Scientist: The target is an Smr domain-containing protein from Brachyspira: MLNKYDFHGKSAKETKLELINILETLINNNFSNSIEIVFGRGLHSINNKPILRHVVIRVVKKYKKIGHIKKYFLRKRTLGGSIIVRLYNQ

The starting nanobody, numbered sequentially like the target, is: QVQLQESGGGLVQAGGSLRLSCAASGRTSSIYIMGWFRQAPGKEREFVATVYLGYDITVYADFVKGRFTLSRDNAKNMVYLQMNSLKPEDTAVYYCGAGVGRYRAMNPERYDYWGQGTQVTVSS

Predicted starting complex, target first:
């Protein structure tokens, strides 16, 4: 069972700050498995844009470039309402 | 090859504010992470806040809870820590650290350069 972090109903600012803190805590504790980040599909957002999905993916991309994330993908079972992130501790 | 100089510490009453500054000089182009730690007497150096300079990602310790804001000057090699709503438990020596290698934002052993520290004292 994956550790799940749910951001439904949170603002973009809250999501960014809390996600960064979660990732840094996991990195500092040498966590190297997968986690699930849940943000919902955003079907009723402004112009149907999934604002939280974009916020989460932007943070995850930066952490992959930094070297802490090995891979990530949108989860089909949630119809793109969550992302699976594999942390990398090497 | 990198020197860090802190300033802005002092004595302030609880609920007050201080702004700490850290200036980096020398071979600063290699700095990728820069931030603040603190140390109270008899305790280990504790993570406060840091920024991944090339990625514009700022990391805060949980105890900050929005009271502190880390920022940087576009003139380069300056970071600031705006500390609001200060509490007596924030009393510590605050150290600026900079890292050039492998990053662990919360781990002081991953920072290669340190300033001499600036004292922050919060009275009730």
């Amino acid at each position: 069972m994956l550790n799940k972090y749910d951001f439904h109903g949170k603002s973009a600012k809250e999501t960014k700050l809390e996600l960064i803190n979660i990732l840094e805590t996991l990195i500092n504790n040498n966590f190297s498995n997968s986690i699930e980040i849940v943000f919902g599909r955003g079907l009723h957002s402004i112009n149907n844009k999934p604002i939280l999905r974009h916020v989460v993916i932007r943070v995850v991309k930066k952490y992959k470039k930094i070297g802490h994330i090995k891979k990530y993908f949108l989860r089909k079972r949630t119809l793109g309402g969550s992302i699976i992130v594999r942390l990398y501790n090497q | 090859q990198v020197q860090l100089q802190e300033s802005g510490g002092g004595l302030v009453q609880a609920g007050g504010s201080l702004r700490l500054s850290c200036a980096a000089s020398g071979r600063t182009s290699s700095i990728y992470i820069m931030g603040w730690f603190r140390q109270a007497p008899g305790k280990e150096r504790e993570f406060v806040a840091t920024v991944y300079l090339g990625y514009d990602i700022t990391v805060y310790a949980d105890f900050v809870k929005g009271r502190f804001t880390l920022s940087r000057d576009n003139a380069k090699n300056m970071v600031y820590l705006q500390m609001n709503s200060l509490k007596p438990e924030d009393t510590a020596v605050y150290y600026c650290g900079a890292g050039v290698g492998r990053y662990r934002a919360m781990n002081p052993e991953r920072y290669d350069y340190w300033g001499q520290g600036t004292q922050v004292t919060v009275s009730s």

Colleague: All structures and binding effects here are model predictions, not experimental findings.

Scientist: Is predicted binding tighter or looser after Y52G/I57L/V59S, in CDR2?

Colleague: Much looser. In the starting template, Tyr52 hydrogen-bonds to target Glu24 and rests against Ile66, while Ile57 and Val59 cover target Ile20. The mutant cannot be placed reliably. Lost hydrophobic surface may explain that, but the replacements aren't separable.

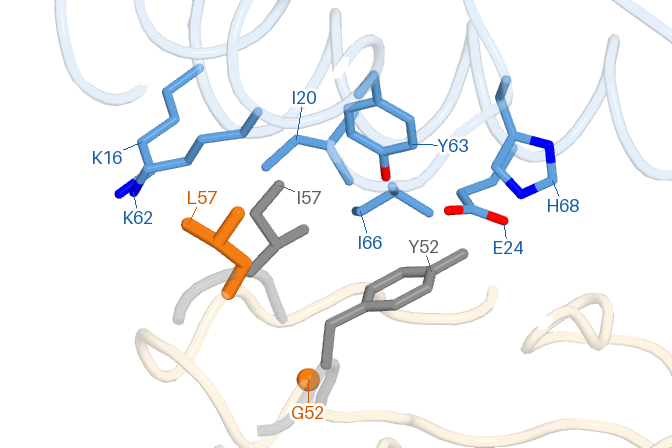
I57L and Y52G on the template's pose near target Ile20, Glu24 and Ile66, with old side chains gray, new ones orange and target residues blue. Here and below, any dashes link polar atoms that lie close in one sampled model; only those that persist from model to model count as bonds in the text.

Scientist: Does R110E, in CDR3, bind less or more avidly in the model?

Colleague: Far less avidly. Arg110 has no lasting target contact, so contacts don't explain why this charge reversal leaves the pose uncertain.

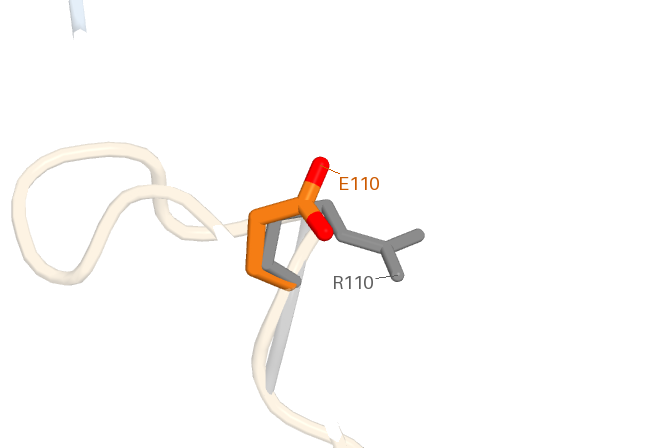
R110E on the template's pose, with no target residue close enough to show.

Scientist: If the template acquires Y52N alone, which way would binding move?

Colleague: Sharply downward, most likely, with no dependable pose. Asparagine can hydrogen-bond, but is probably too short to bridge target Glu24 and Ile66 as tyrosine does.

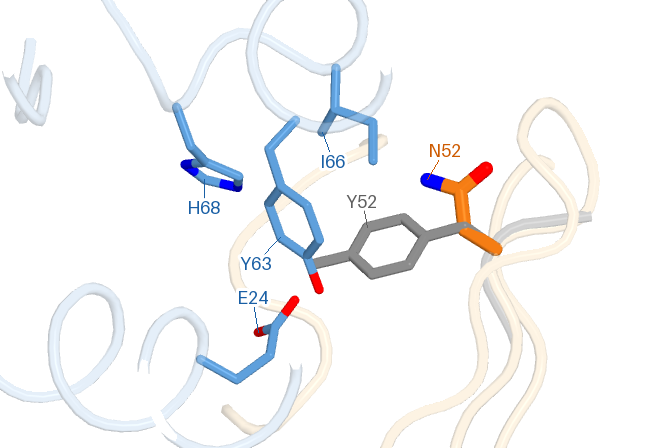
Y52N on the template's pose, near target Glu24 and Ile66.

Scientist: Does Y52H/A105P/M106R gain or lose predicted affinity?

Colleague: It loses heavily, and no convincing complex forms. All three original residues meet target Glu24: Tyr52 by hydrogen bond, and CDR3's Met106 and, faintly, Ala105 by contact. Proline also restricts the backbone, but blame can't be assigned.

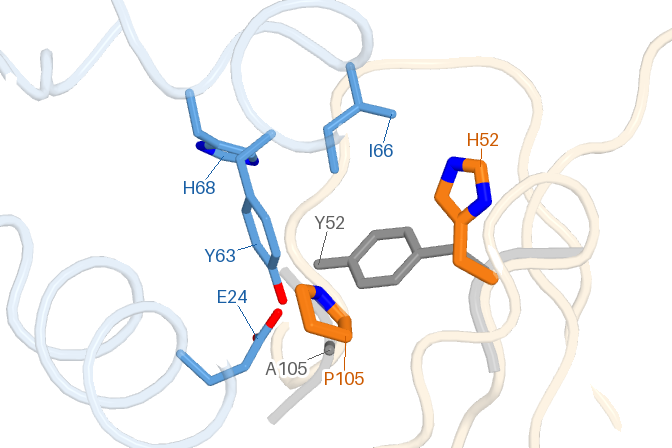
Y52H and A105P near target Glu24 and Ile66.

Scientist: Estimate whether N107L, in CDR3, improves, impairs or maintains binding.

Colleague: It likely impairs it. Both side chains only graze target Asn28, so leucine presumably has little to bury itself against. Binder Tyr103 gains contact with target Gln90, which doesn't explain the decline.

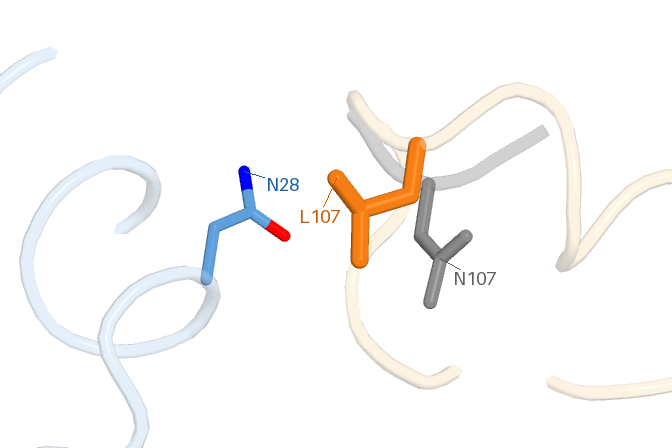
N107L beside target Asn28.

Scientist: Tighter or looser after Y32D, in CDR1?

Colleague: Tighter, by prediction, and this becomes the template. Neither residue holds onto the target, but binder Tyr103 now leans on target Ile66. The benefit may be indirect, through how CDR3 settles.

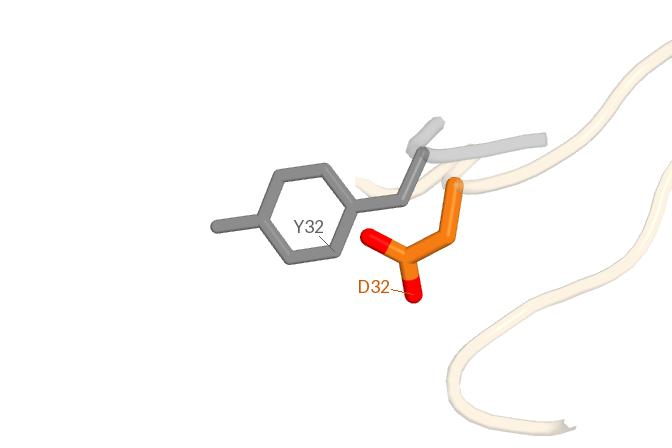
Y32D, with no target residue within drawing range.

Scientist: Is Y55F/I57L/M106N expected to bind less or more avidly?

Colleague: Much less avidly, without a trustworthy pose. In the template, CDR2's Tyr55 hydrogen-bonds with target Lys62 and the Lys65 backbone, Ile57 nestles against target Ile20, Lys62 and Tyr63, and Met106 lies across target Glu24 and Asn28. The missing hydroxyl, altered branching or shorter, polar asparagine could each matter.

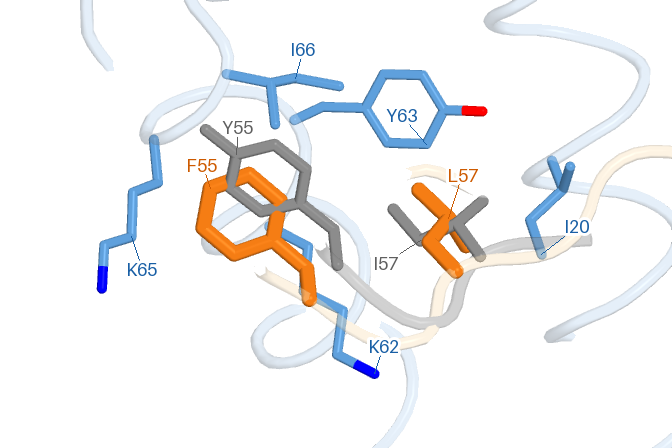
I57L and Y55F near target Ile20, Lys62, Tyr63, Lys65 and Ile66.

Scientist: Suppose the template takes Y52R/A105P/M106R. Where would binding go?

Colleague: Steeply downward, the model suggests, and the placement is uncertain. Either arginine could in principle pair with target Glu24, but the Tyr52 and Met106 side chains around it are gone. A105P/M106R is shared with an earlier failure, making that pair suspect, though unproven.

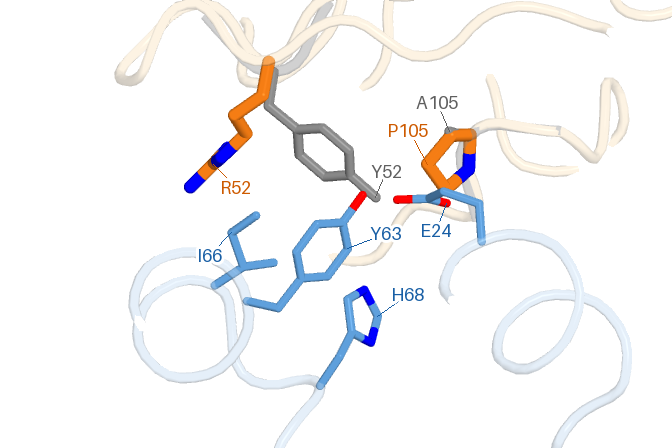
Y52R and A105P on the template's pose, near target Glu24 and Ile66.

Scientist: Does M106R by itself gain or lose affinity?

Colleague: It loses predicted affinity. Arginine still touches target Glu24 and adds hydrogen bonds to Asn21 and Thr25, but gives up Asn28. Meanwhile binder Val59 leaves target Ile20, and framework Tyr60 loses target Leu17 and its backbone bond to Asn21. The new bonds seem to cost the neighboring fit.

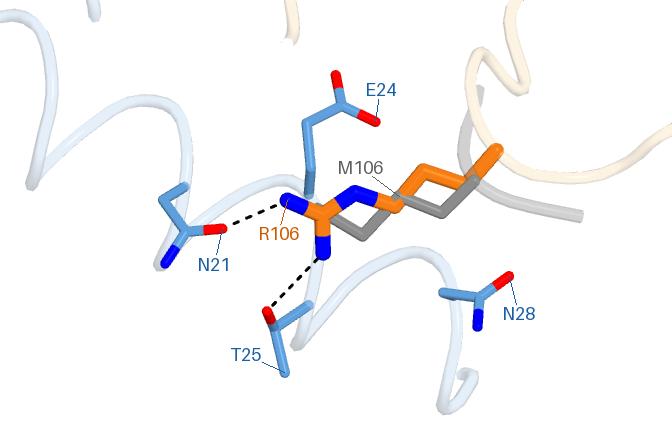
M106R among target Asn21, Glu24, Thr25 and Asn28.

Scientist: Would V59T improve, impair or maintain binding?

Colleague: It likely impairs it severely. Threonine keeps valine's contacts with target Ile20 and Glu24, but a hydroxyl may sit poorly beside hydrophobic Ile20. Elsewhere, binder Arg102 takes over from Tyr103 against target Ile66, and binder Tyr52 reaches target Tyr63.

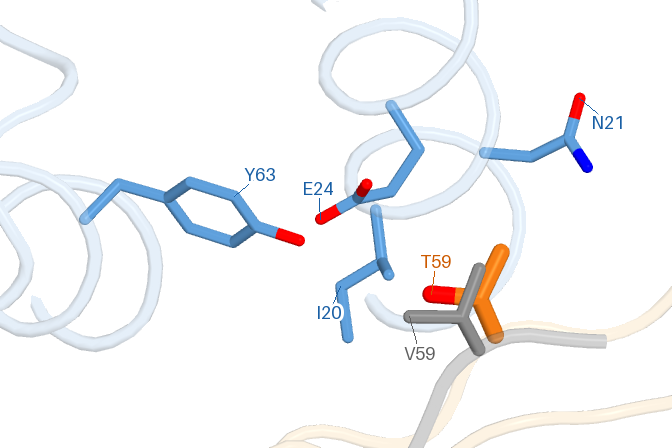
V59T near target Ile20 and Glu24.

Scientist: Tighter or looser with V59I?

Colleague: Far looser in the prediction. Isoleucine keeps target Glu24 but loses Ile20. Binder Tyr52 gains target Tyr63, while binder Tyr103 loses target Ile66 and its backbone bond to His68. Even one extra carbon apparently disturbs the fit.

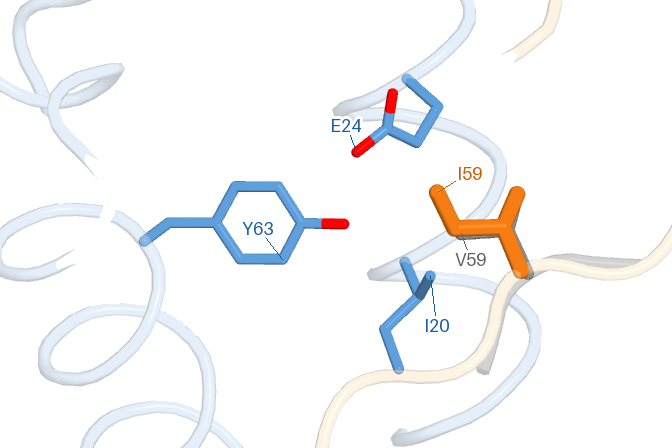
V59I near target Ile20, Glu24 and Tyr63.

Scientist: And V59K, less or more avid?

Colleague: Much less, as modelled, with no credible arrangement. Although target Glu24 offers an opposite charge, lysine is long and charged where valine meets target Ile20. This spot seems to need both small size and hydrophobicity.

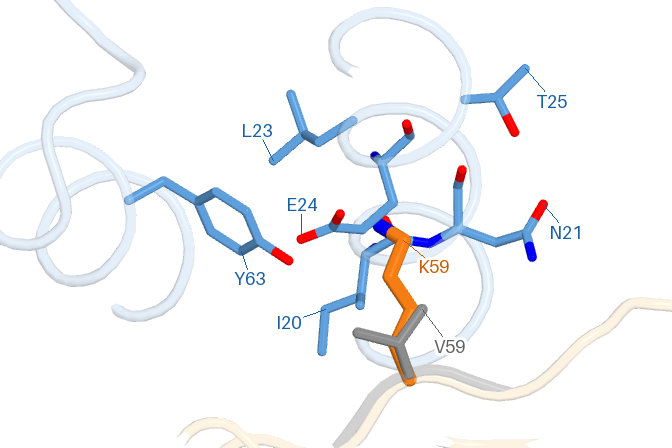
V59K on the template's pose, near target Ile20 and Glu24.

Scientist: Which direction would Y52N/V59Y/R104L take binding?

Colleague: Far downward, most likely, leaving the pose unresolved. Leucine cannot reproduce the hydrogen bonds from CDR3's Arg104 to target Asn30 and the Ile27 backbone. But Y52N already fails alone, and tyrosine may crowd Val59's place, so R104L's share is unknown.

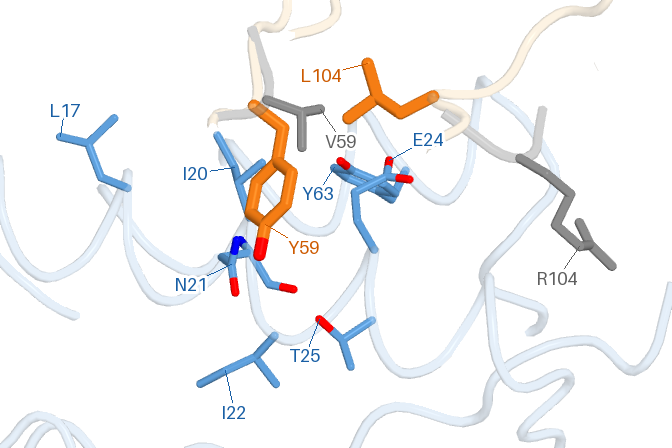
R104L and V59Y on the template's pose, with target Ile20, Asn21 and Glu24.

Scientist: Does Y52R/R102K/Y103K gain or lose affinity?

Colleague: It gains predicted affinity and becomes the template. Arg52 forms a salt bridge with target Glu24, replacing tyrosine's hydrogen bond and ring contacts. In CDR3, Lys102 lies against target Ile66, where Arg102 had no regular partner. Lys103 merely brushes target His68, surrendering Tyr103's backbone bond and Ile66 contact, while binder Arg104 gains target Asn28. Charge pairing plausibly helps, but no single replacement can take the credit.

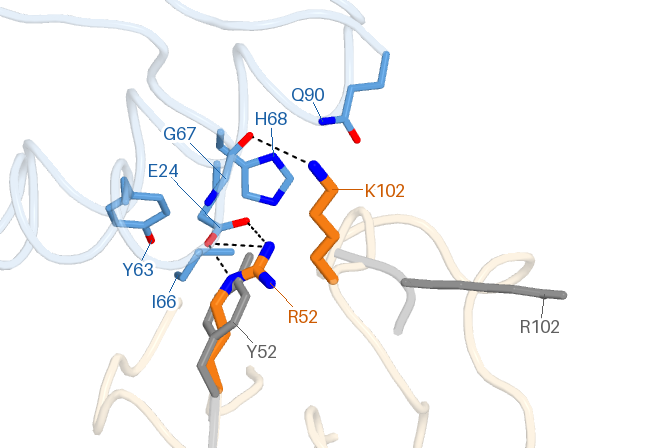
Y52R and R102K near target Glu24, Ile66 and His68.

Scientist: What's your estimate for R52Y/D56R/I57F?

Colleague: It likely impairs binding greatly, and no pose stands out. Tyrosine gives up the salt bridge to target Glu24. CDR2's Asp56, which skims target Lys62, becomes a potentially repelling positive charge, and phenylalanine may be too bulky for Ile57's place. Any could contribute.

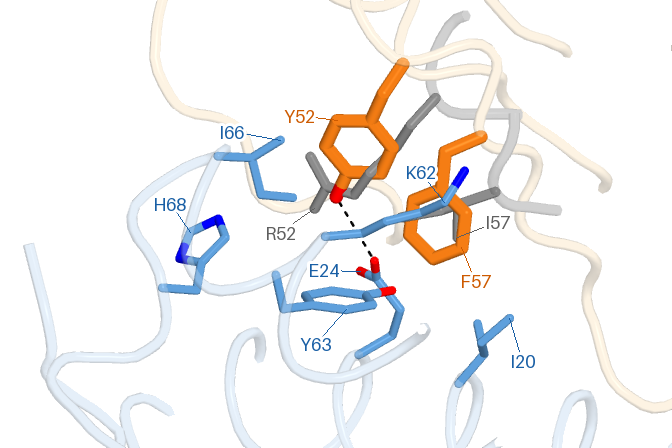
I57F and R52Y near target Ile20, Glu24, Lys62 and Tyr63.

Scientist: Tighter or looser after M106R on this template?

Colleague: Predicted to be much looser, and now the mutant can't be positioned with confidence. Met106 spans target Glu24, Thr25 and Asn28. Its flexible, uncharged chain apparently suits that surface better than arginine in both templates.

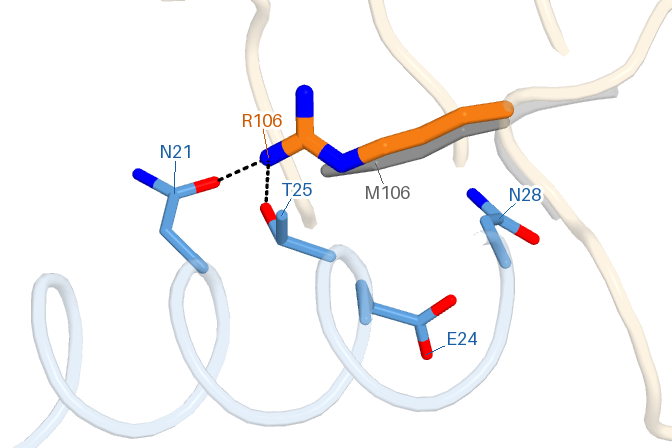
M106R near target Glu24, Thr25 and Asn28.

Scientist: Does A105N bind less or more avidly?

Colleague: Far less avidly, the model says. Asparagine, like alanine, only glances off target Glu24. Binder Val59 gains target Asn21 while binder Tyr60 loses target Leu17, hinting at a shift, but these contacts hardly explain so large a drop.

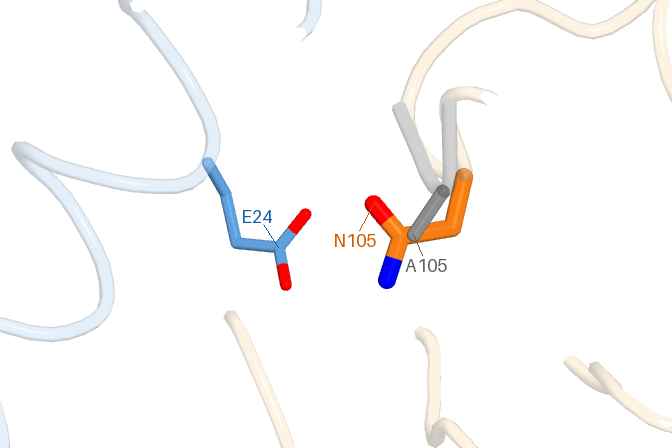
A105N beside target Glu24.

Scientist: If the template acquires R52N/D56S/T58Y, where does binding move?

Colleague: Well downward, most likely, with no settled pose. Neutral asparagine cannot keep the salt bridge to target Glu24. Asp56 and CDR2's Thr58 only skim target Lys62 and Ile20, respectively, but their replacements may matter too.

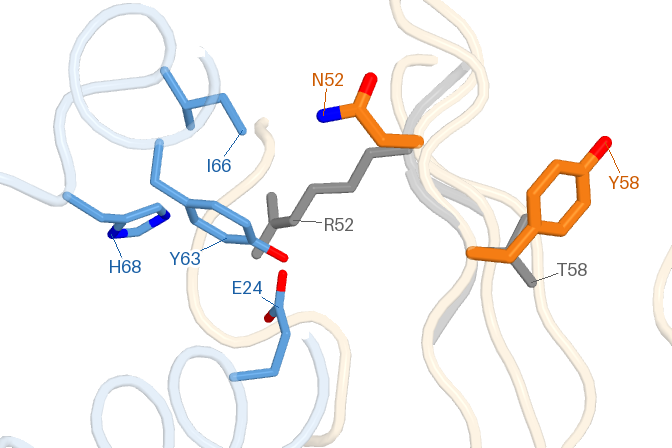
R52N and T58Y on the template's pose, near target Glu24 and Tyr63.

Scientist: Does R52Q/T58V/K102S gain or lose affinity?

Colleague: It loses a great deal in the model, and its position is doubtful. Glutamine lacks the charge to pair with target Glu24, serine probably falls short of target Ile66, and valine removes Thr58's hydroxyl. Their effects remain entangled.

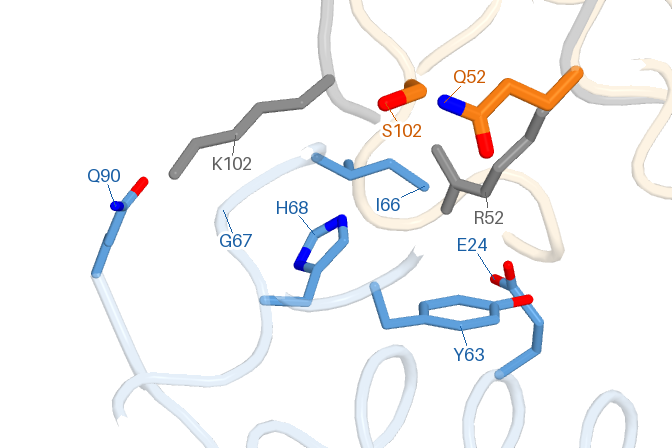
K102S and R52Q on the template's pose, near target Glu24 and Ile66.

Scientist: Which design is best overall?

Colleague: The one carrying Y32D/Y52R/R102K/Y103K. It is predicted to bind far better than the start, with moderate confidence in the interface: QVQLQESGGGLVQAGGSLRLSCAASGRTSSIDIMGWFRQAPGKEREFVATVRLGYDITVYADFVKGRFTLSRDNAKNMVYLQMNSLKPEDTAVYYCGAGVGKKRAMNPERYDYWGQGTQVTVSS

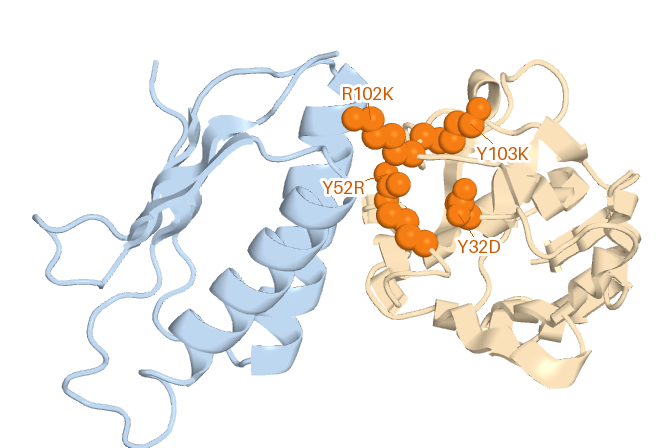
The final complex, target pale blue and binder pale orange, with side chains that differ from the start as orange spheres.

Scientist: What does this target want from a binder?

Colleague: The predictions favor a long hydrogen-bonding side chain at binder position 52 facing target Glu24: tyrosine, or arginine together with Lys102 and Lys103. They favor hydrophobic cover for target Ile20 from Ile57 and especially Val59, and contact with target Ile66 from Tyr55 and Lys102. Binder Tyr60 holds target Leu17 and Asn21, Arg104 hydrogen-bonds to target Asn30, and uncharged Met106 lies along the target's helix. Away from the interface, Asp32 is preferred to tyrosine.

They disfavor asparagine at binder position 52, larger or polar residues at 59, and arginine at 106. Positions with little target contact aren't free to change either, since A105N, N107L and R110E all weaken predicted binding.